The target is an acyl-CoA thioesterase from Alphaproteobacteria.

Target sequence: MSQSPTEHNTPHKPAHKPPHKPRHKPRAKTRDAFRHFVACDTRWRDNDRYGHLNNAIYYELFDSAINQLLLENDLLDFASGAHVFLVASSGCDYFSELAYPQKLEVGLAITRLGNSSVTYDLGLFKQGADTAAANGFFVHVHVARDGYRPSPITDKGRAVFGNLLVTNSPA

Starting binder sequence: GYLRTRIRLTRRDGRWVFIVRVYLDGRLRSERVYPAEDGYYIRLTVRYVDRDGRERTVDVFLRLR

Folding the sequences together gives this model.
């Protein structure tokens, strides 16, 4: 095995992965990037020891907003569902601090609707603010509960997600 | 500085795993691989120093469901 002079990882020197570092600083999205908003609250326990919202809570708020949309539209069969939405990928970019007891909203839009997959774009906003404090994404794959085989999104699901789909046409 | 976190679910050796990455100012600071089992969620804690000199942590958790 080739012994690279770069020693980033212990098992062997990684010469195989290109050093794709996202040096680009993302810009926080504004409310007009989103089609649906869900009010959310924070709790005293959501703050870390420095008085700011724990970064893990951002993921929980995003996940809850998505699941609320699904439940409200009967797209999540809680009682006997043969299918689930599996989280294949997710991420969060953090721009500014939030804290209890601020009132928050999650903005939600769909950026891709595939045969079995859907991508949510998300923003976490302080009430009254136009610029997101954080932006996130979730990629869901509609799968059979047993074995996680991809399954087409239902016609009802396509209608609901389609109403939230944003077009990113070049200007 | 800006913080980014990324999570991906993938299959390895017949098992589901989460790959969790944390970036600060575009640089990879942490990469961990966690088993993804029913009823569990992952907690990855990464410490970093923000622009004000304060030590901060990021926790990431996800359920497979």
């Amino acid at each position: 095995m080739s012994q690279s002079p770069t020693e980033h990882n212990t098992p062997h020197k990684p010469a195989h992965k290109p050093p794709h570092k996202p040096r680009h600083k993302p810009r926080a999205k504004t409310r007009d990037a989103f089609r649906h908003f869900v009010a959310c609250d924070t709790r005293w326990r959501d703050n870390d020891r420095y008085g700011h919202l724990n970064n893990a809570i951002y993921y929980e708020l995003f996940d809850s907003a998505i699941n609320q949309l699904l439940l409200e539209n009967d797209l999540l069969d809680f009682a006997s569902g043969a299918h689930v939405f599996l989280v294949a990928s997710s991420g969060c970019d953090y721009f500014s601090e939030l804290a209890y007891p601020q009132k928050l909203e999650v903005g939600l839009a769909i950026t891709r609707l595939g045969n079995s997959s859907v991508t949510y774009d998300l923003g976490l906003f302080k009430q009254g603010a136009d610029t997101a404090a954080a932006n996130g994404f979730f990629v869901h794959v509609h799968v059979a509960r047993d074995g996680y085989r991809p399954s087409p999104i239902t016609d009802k699901g396509r209608a609901v997600f389609g109403n939230l789909l944003v077009t990113n046409s070049p200007a | 500085g800006y913080l980014r976190t990324r999570i991906r679910l993938t299959r390895r050796d017949g098992r589901w795993v989460f790959i969790v990455r944390v970036y600060l100012d575009g640089r990879l600071r942490s990469e961990r691989v966690y088993p993804a089992e029913d009823g569990y969620y992952i907690r990855l804690t990464v410490r970093y120093v923000d622009r004000d000199g304060r030590e901060r942590t990021v926790d990431v958790f996800l359920r497979l469901r």

All structures and binding effects here are computed, not measured, and may be mistaken.

## Round 1

Problem: Binder Glu55 hydrogen-bonds through its backbone to target Tyr50. What would you expect from mutating Glu55 to Ile?

Solution: Expect roughly unchanged binding. Ile55 finds no lasting partner, and binder Trp16 leaves target Tyr148, so both contacts seem dispensable. The starting design remains the baseline.

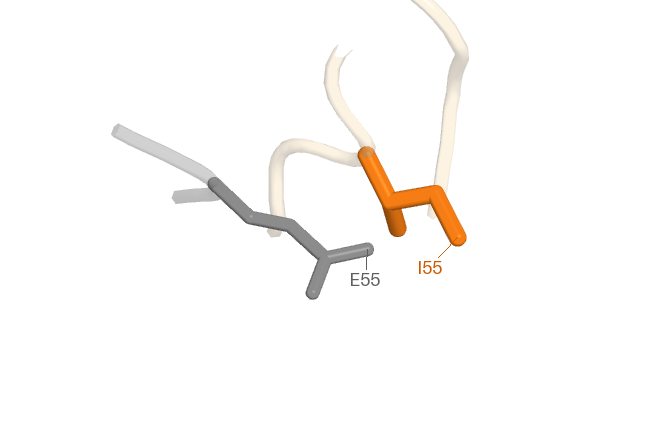
Glu55 to Ile, with the old side chain gray and the new one orange; target residues, blue in the close-ups, are too distant to appear here. The close-ups each come from a single predicted structure, whose polar contacts are dashed; only those that persist from model to model count as bonds in the text.

## Round 2

Problem: Binder Tyr2 hydrogen-bonds to the backbone of target Arg23 and His24 and rests on Lys25 and Pro26. Binder Arg6 forms a salt bridge with target Asp93 and touches Phe137. Describe how a variant with Tyr2 to Phe and Arg6 to Asn compares with the baseline.

Solution: It is predicted to bind more weakly. Phe2 still lies against the target but cannot make the hydroxyl's hydrogen bonds, while Asn6 trades the salt bridge for a bond to target Ser90's backbone. Either loss could matter.

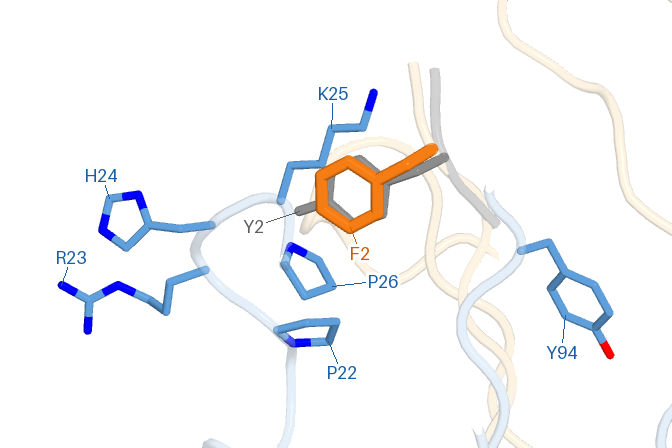
Tyr2 to Phe beside target residues Pro22 through Pro26 and Tyr94.

## Round 3

Problem: Binder Tyr2 meets the target from Arg23 to Pro26, and binder Arg4 lies against target Asp93. How would Tyr2 to Gln with Arg4 to Phe change the interaction?

Solution: It would weaken it greatly, by prediction. No reliable bound arrangement emerges, so the contacts cannot explain why.

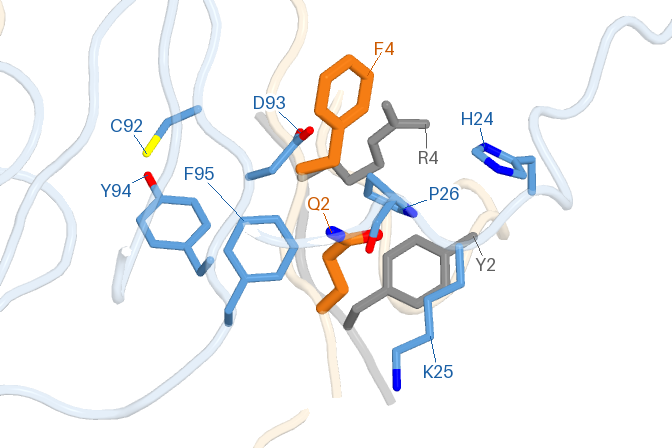
Tyr2 to Gln and Arg4 to Phe, overlaid on the baseline complex near target Pro26 and Asp93.

## Round 4

Problem: Binder Gly26 sits in a loop without a lasting target contact. Does Gly26 to Leu bring stronger binding?

Solution: No, predicted binding weakens sharply, and the binder's placement becomes uncertain. Glycine allows backbone angles that leucine disfavors, so the loop may need it to turn.

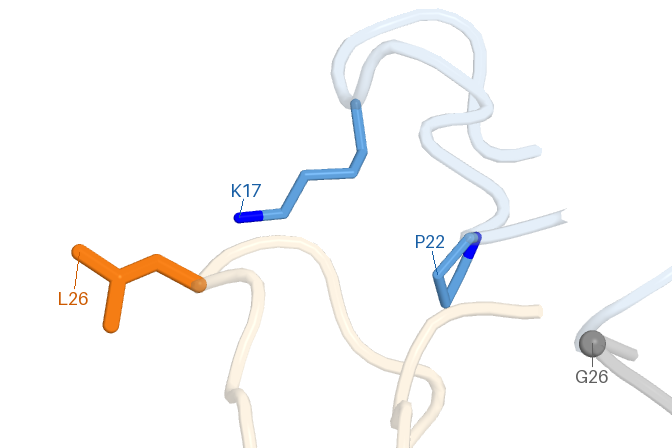
Gly26 to Leu, overlaid on the baseline complex near target Lys17 and Pro22.

## Round 5

Problem: Binder Thr5, in the first strand, hydrogen-bonds to target Tyr59, Tyr94 and Cys92. Binder Phe61, in the fifth, touches target Ala56 and Glu60. What would you expect from Thr5 to Trp with Phe61 to Ser?

Solution: Expect weaker binding. Trp5 spreads onto target Ser90 and Gly91 but loses the hydrogen bonds to Tyr59. Ser61 only grazes target Glu60, and binder Asp59 releases target Ala56. The added bulk apparently does not repay these losses.

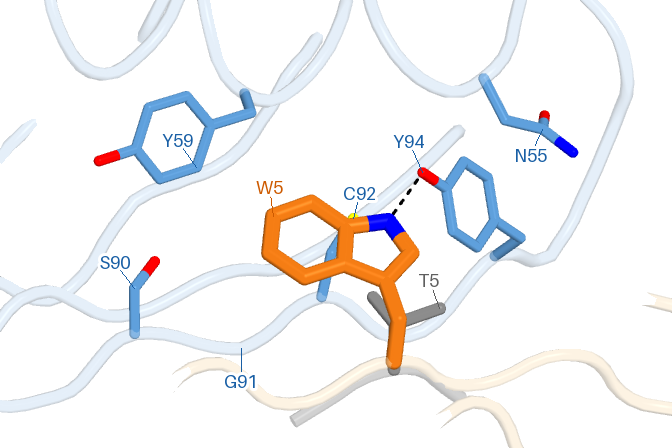
Thr5 to Trp among target Tyr59, Ser90, Gly91, Cys92 and Tyr94.

## Round 6

Problem: The binder's last residue, Arg65, brushes target Val84 and Phe85. Describe how the Arg65 to Gln variant compares with the baseline.

Solution: It is predicted to bind about as well. Gln65 skims target Phe78 and Val84, and binder Trp16 leaves target Tyr148. One long polar side chain seems to offer this greasy patch as little as another.

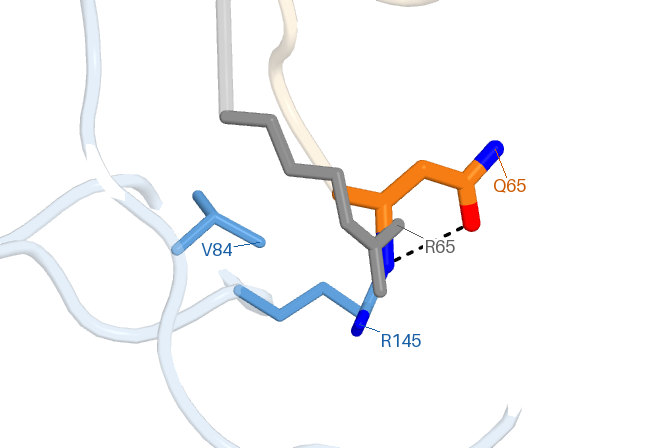
Arg65 to Gln near target Val84 and Arg145.

## Round 7

Problem: Binder Arg4 touches target Asp93, and binder Leu64 rests against target Leu86 and Tyr148. How would Arg4 to Leu with Leu64 to Met change the interaction?

Solution: It would weaken it severely in the model, which finds no dependable placement. Losing a positive charge beside the aspartate is a plausible cause, but the mutations are not separated here.

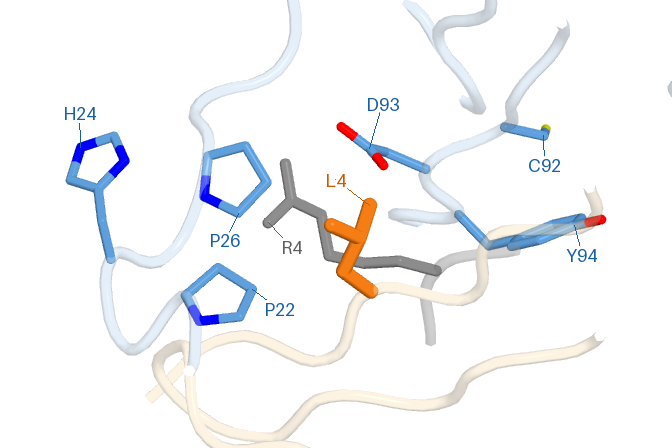
Arg4 to Leu, overlaid on the baseline complex near target Cys92, Asp93 and Tyr94.

## Round 8

Problem: In the binder's tail, Arg63 has no lasting partner, while Leu64 touches target Leu86 and Tyr148. Does Arg63 to Lys with Leu64 to Val bring stronger binding?

Solution: Yes, much stronger binding is predicted. Lys63 forms a salt bridge with target Asp63 and leans on Val87, while Val64 pairs its backbone with that same valine. Binder Arg43 and Phe61 gain contact with target Ala56 and Tyr59, respectively. Together the mutations seem to fasten the tail, and this variant becomes the baseline.

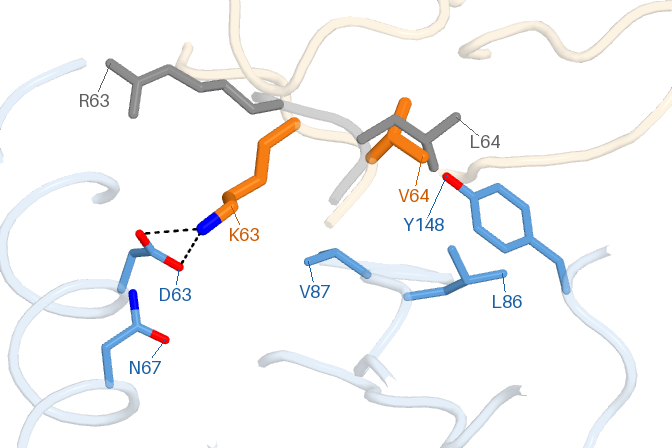
Arg63 to Lys and Leu64 to Val beside target Asp63, Leu86, Val87 and Tyr148.

## Round 9

Problem: Binder Arg65 now rests on target Val84, close to the positively charged Arg145. What would you expect from Arg65 to Thr?

Solution: Expect stronger binding. Thr65 touches target Val84 and Leu86, and binder Leu9 also gains contact with that leucine. A compact, branched side chain probably fits here while relieving charge repulsion. Thr65 joins the baseline.

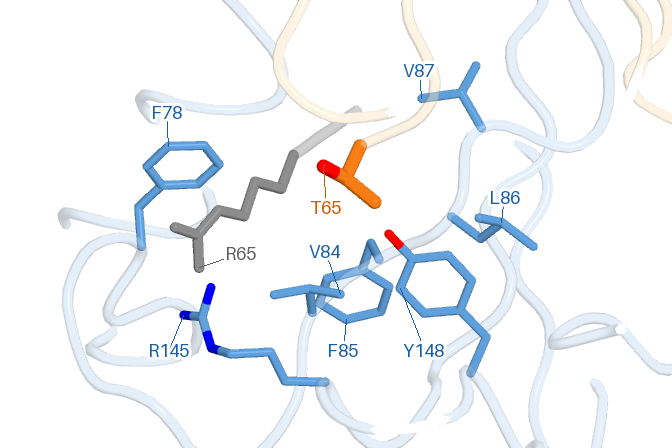
Arg65 to Thr near target Val84, Leu86 and Arg145.

## Round 10

Problem: Binder Tyr2 lies against target Lys25 and Pro26. Describe how the Tyr2 to Leu variant compares with the baseline.

Solution: Its predicted binding is about the same. Leu2 keeps target Pro26 and exchanges Lys25 for Phe95, apparently an even trade. The baseline keeps Tyr2.

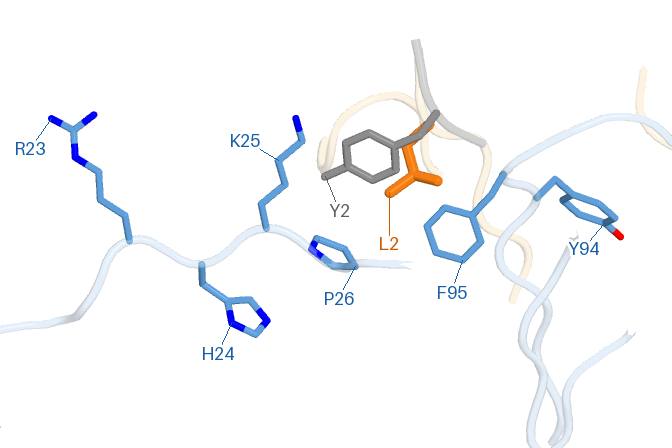
Tyr2 to Leu near target Lys25, Pro26 and Phe95.

## Round 11

Problem: Binder Tyr2 touches target Lys25 and Pro26, while Leu28, in the binder's third strand, has no steady partner. How would Tyr2 to Leu with Leu28 to Phe change the interaction?

Solution: It would be expected to weaken it. Leu2 again meets target Pro26 and Phe95, and Phe28 finds no partner. The binder moves, and its Lys63 loses target Asp63 and Val87. Since Leu2 alone was neutral, Phe28 is the likely cause, perhaps by disturbing the binder's own packing.

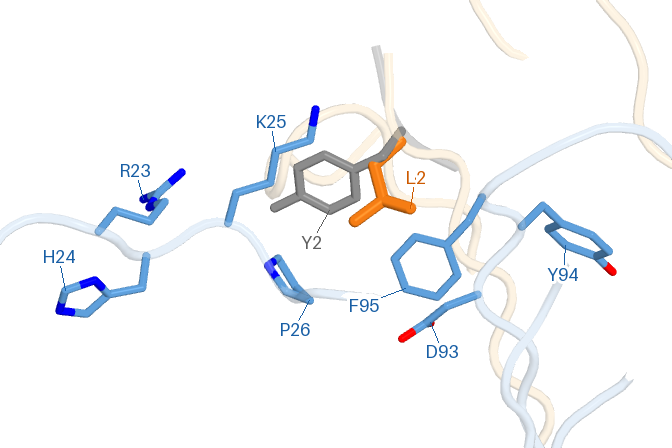
Tyr2 to Leu near target Pro26, Tyr94 and Phe95.

## Round 12

Problem: Binder Arg4, in the first strand, lies against target Asp93. Does Arg4 to Lys bring stronger binding?

Solution: No, predicted binding falls steeply. Lys4 still touches target Asp93, but the binder repositions: its Arg43 leaves target Ala56, and its Phe61 leaves target Tyr59 and Asp63. Charge alone seems insufficient, so arginine's reach or flat guanidinium group may matter.

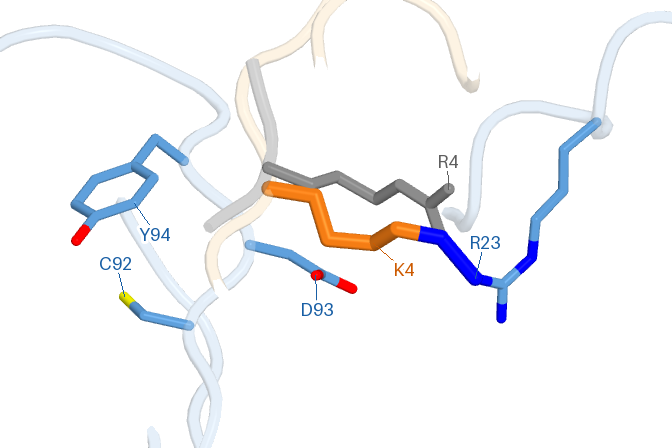
Arg4 to Lys near target Arg23 and Asp93.

## Round 13

Problem: Binder Asp59 hydrogen-bonds to target Asn54 and pairs backbones with Ala56. Binder Lys63 bridges to target Asp63 and touches Val87. What would you expect from Asp59 to Asn with Lys63 to Glu?

Solution: Expect much weaker binding. Asn59 keeps the bond to target Asn54 but loses the backbone pairing. Glu63, probably repelled by target Asp63, merely grazes Phe78. The binder shifts and its Arg43 loses a salt bridge to target Glu60. Either mutation could be responsible.

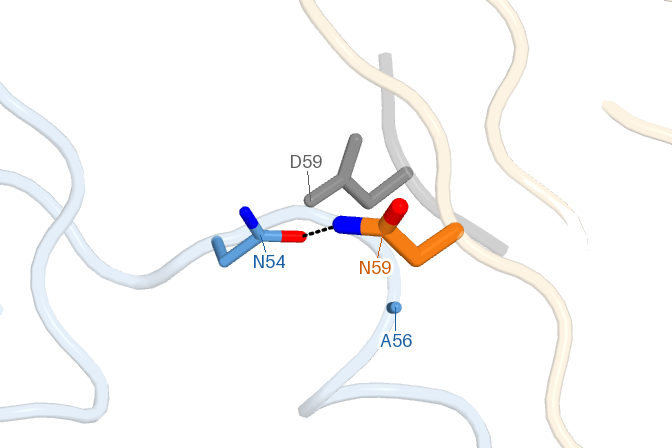
Asp59 to Asn beside target Asn54 and Ala56.

## Round 14

Problem: Binder Leu3 touches target Tyr94 and pairs with its backbone, while binder Thr65 sits against target Val84 and Leu86. Describe how a variant with Leu3 to Met and Thr65 to Tyr compares with the baseline.

Solution: It is predicted to bind far more weakly. Met3 preserves the old contacts. Tyr65 gives up target Leu86 and reaches Leu76, Phe78 and Tyr148 as the binder moves. The ring may be too large, though Met3 cannot be excluded.

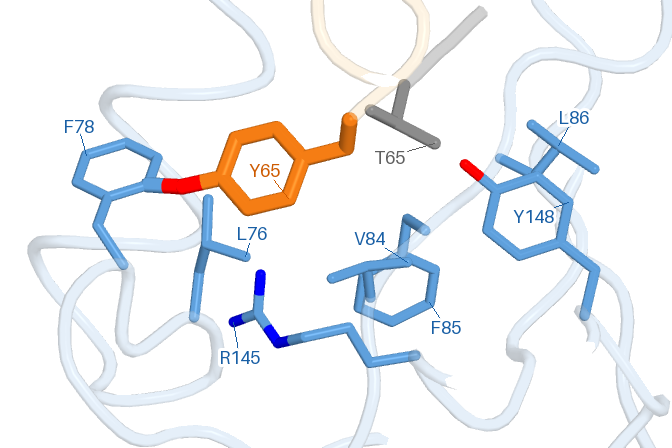
Thr65 to Tyr among target Leu76, Phe78, Val84, Leu86 and Tyr148.

## Round 15

Problem: Binder Asp59 bonds to target Asn54 and Ala56, at the start of a helix. How would Asp59 to Trp change the interaction?

Solution: It would weaken it greatly, according to the model. Trp59 touches both residues but bonds to neither, and the displaced binder loses the salt bridge from its Arg43 to target Glu60. A small, negative side chain probably suits the helix's partially positive end.

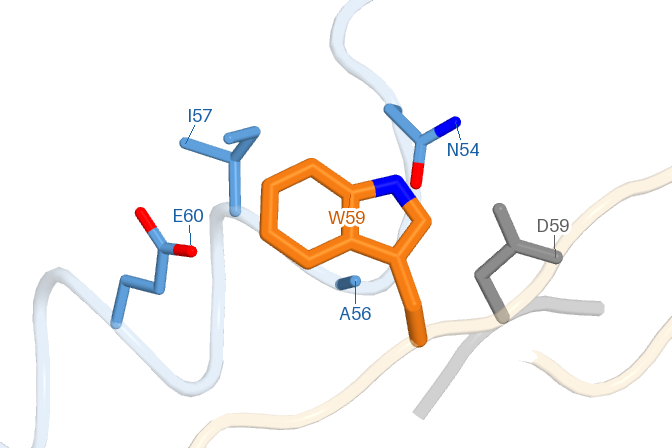
Asp59 to Trp near target Asn54, Ala56, Ile57 and Glu60.

## Round 16

Problem: Binder Arg4 rests against target Asp93. Does Arg4 to Phe, on its own, bring stronger binding?

Solution: No, binding is predicted to weaken greatly. Phe4 touches target Arg23, Gly91, Cys92 and Asp93, but the binder settles differently and its Arg6 loses the salt bridge to target Asp93. Broader contact apparently cannot replace what arginine supplies.

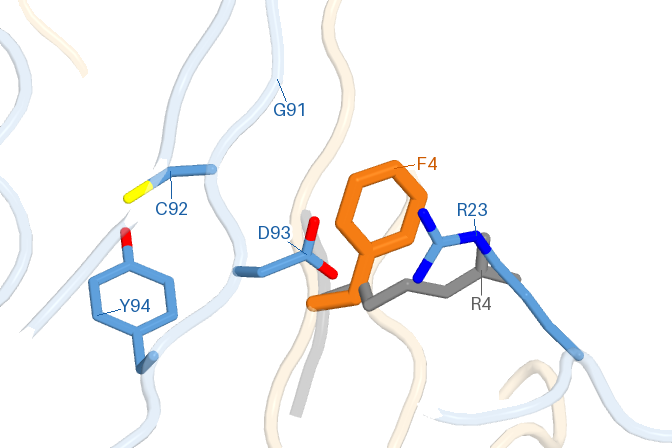
Arg4 to Phe among target Arg23, Gly91, Cys92 and Asp93.

## Round 17

Problem: Binder Tyr2 touches target Lys25 and Pro26. Binder Val64 pairs backbones with target Val87 and touches Tyr148. What would you expect from Tyr2 to Leu with Val64 to Met?

Solution: Expect stronger binding. Leu2 meets target Pro26 and Phe95, while Met64 keeps valine's contacts and also reaches target Leu86. Leu2 alone was neutral, so the longer methionine probably supplies the gain, which also casts suspicion on Leu4 in round 7. Both mutations enter the baseline.

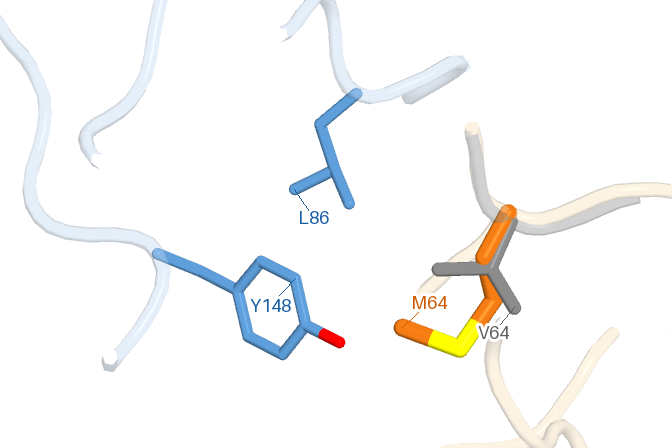
Val64 to Met beside target Leu86 and Tyr148.

## Round 18

Problem: Binder Leu2 touches target Pro26 and Phe95, and binder Leu3 pairs with target Tyr94. Describe how a variant with Leu2 to His and Leu3 to Pro compares with the baseline.

Solution: It is predicted to bind far more weakly. His2 leaves target Pro26 for Tyr94 and bonds to Phe95's backbone, while Pro3 retains leucine's contacts. These changes hardly explain so large a drop, though proline may strain the strand.

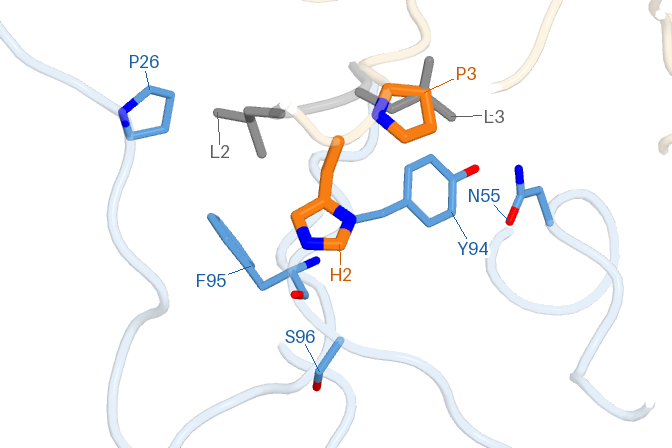
Leu2 to His and Leu3 to Pro near target Pro26, Tyr94 and Phe95.

## What the target wants

The best design comes from round 17 and carries Tyr2 to Leu, Arg63 to Lys, Leu64 to Met and Arg65 to Thr. It is predicted to bind far more strongly than the start.

Final binder sequence: GLLRTRIRLTRRDGRWVFIVRVYLDGRLRSERVYPAEDGYYIRLTVRYVDRDGRERTVDVFLKMT

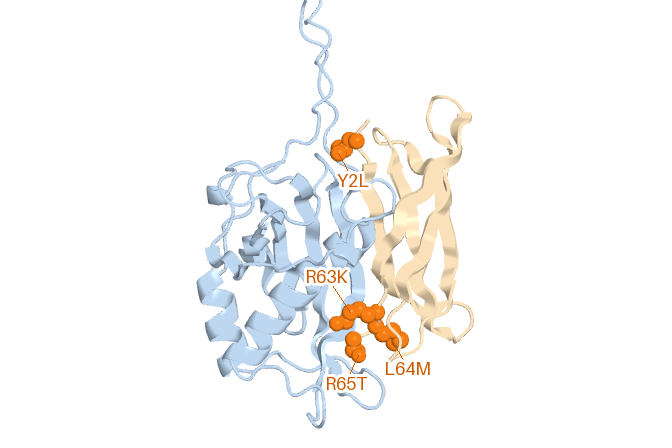
The final complex, with the target pale blue, the binder pale orange and the mutated side chains as orange spheres.

The predictions favor a first strand whose Leu3, Thr5, Ile7 and Leu9 pair backbones with the target from Ala88 to Tyr94, with binder Arg4 and Arg6 facing target Asp93. Binder position 2 accepts tyrosine or leucine. Along the target's helix, they favor binder Asp59 at target Asn54 and Ala56, binder Arg43 at target Glu60, and binder Phe61 against target Tyr59. In the tail, they favor lysine at 63 for target Asp63, a flexible hydrophobe at 64 for target Leu86 and Tyr148, and compact threonine at 65 for target Val84 and Leu86.

They disfavor replacing binder Arg4, even with lysine, and adding bulk at binder positions 26, 28 or 59. An acid at 63, a large ring at 5 or 65, and proline at 3 also look risky, though each was tried only alongside another mutation.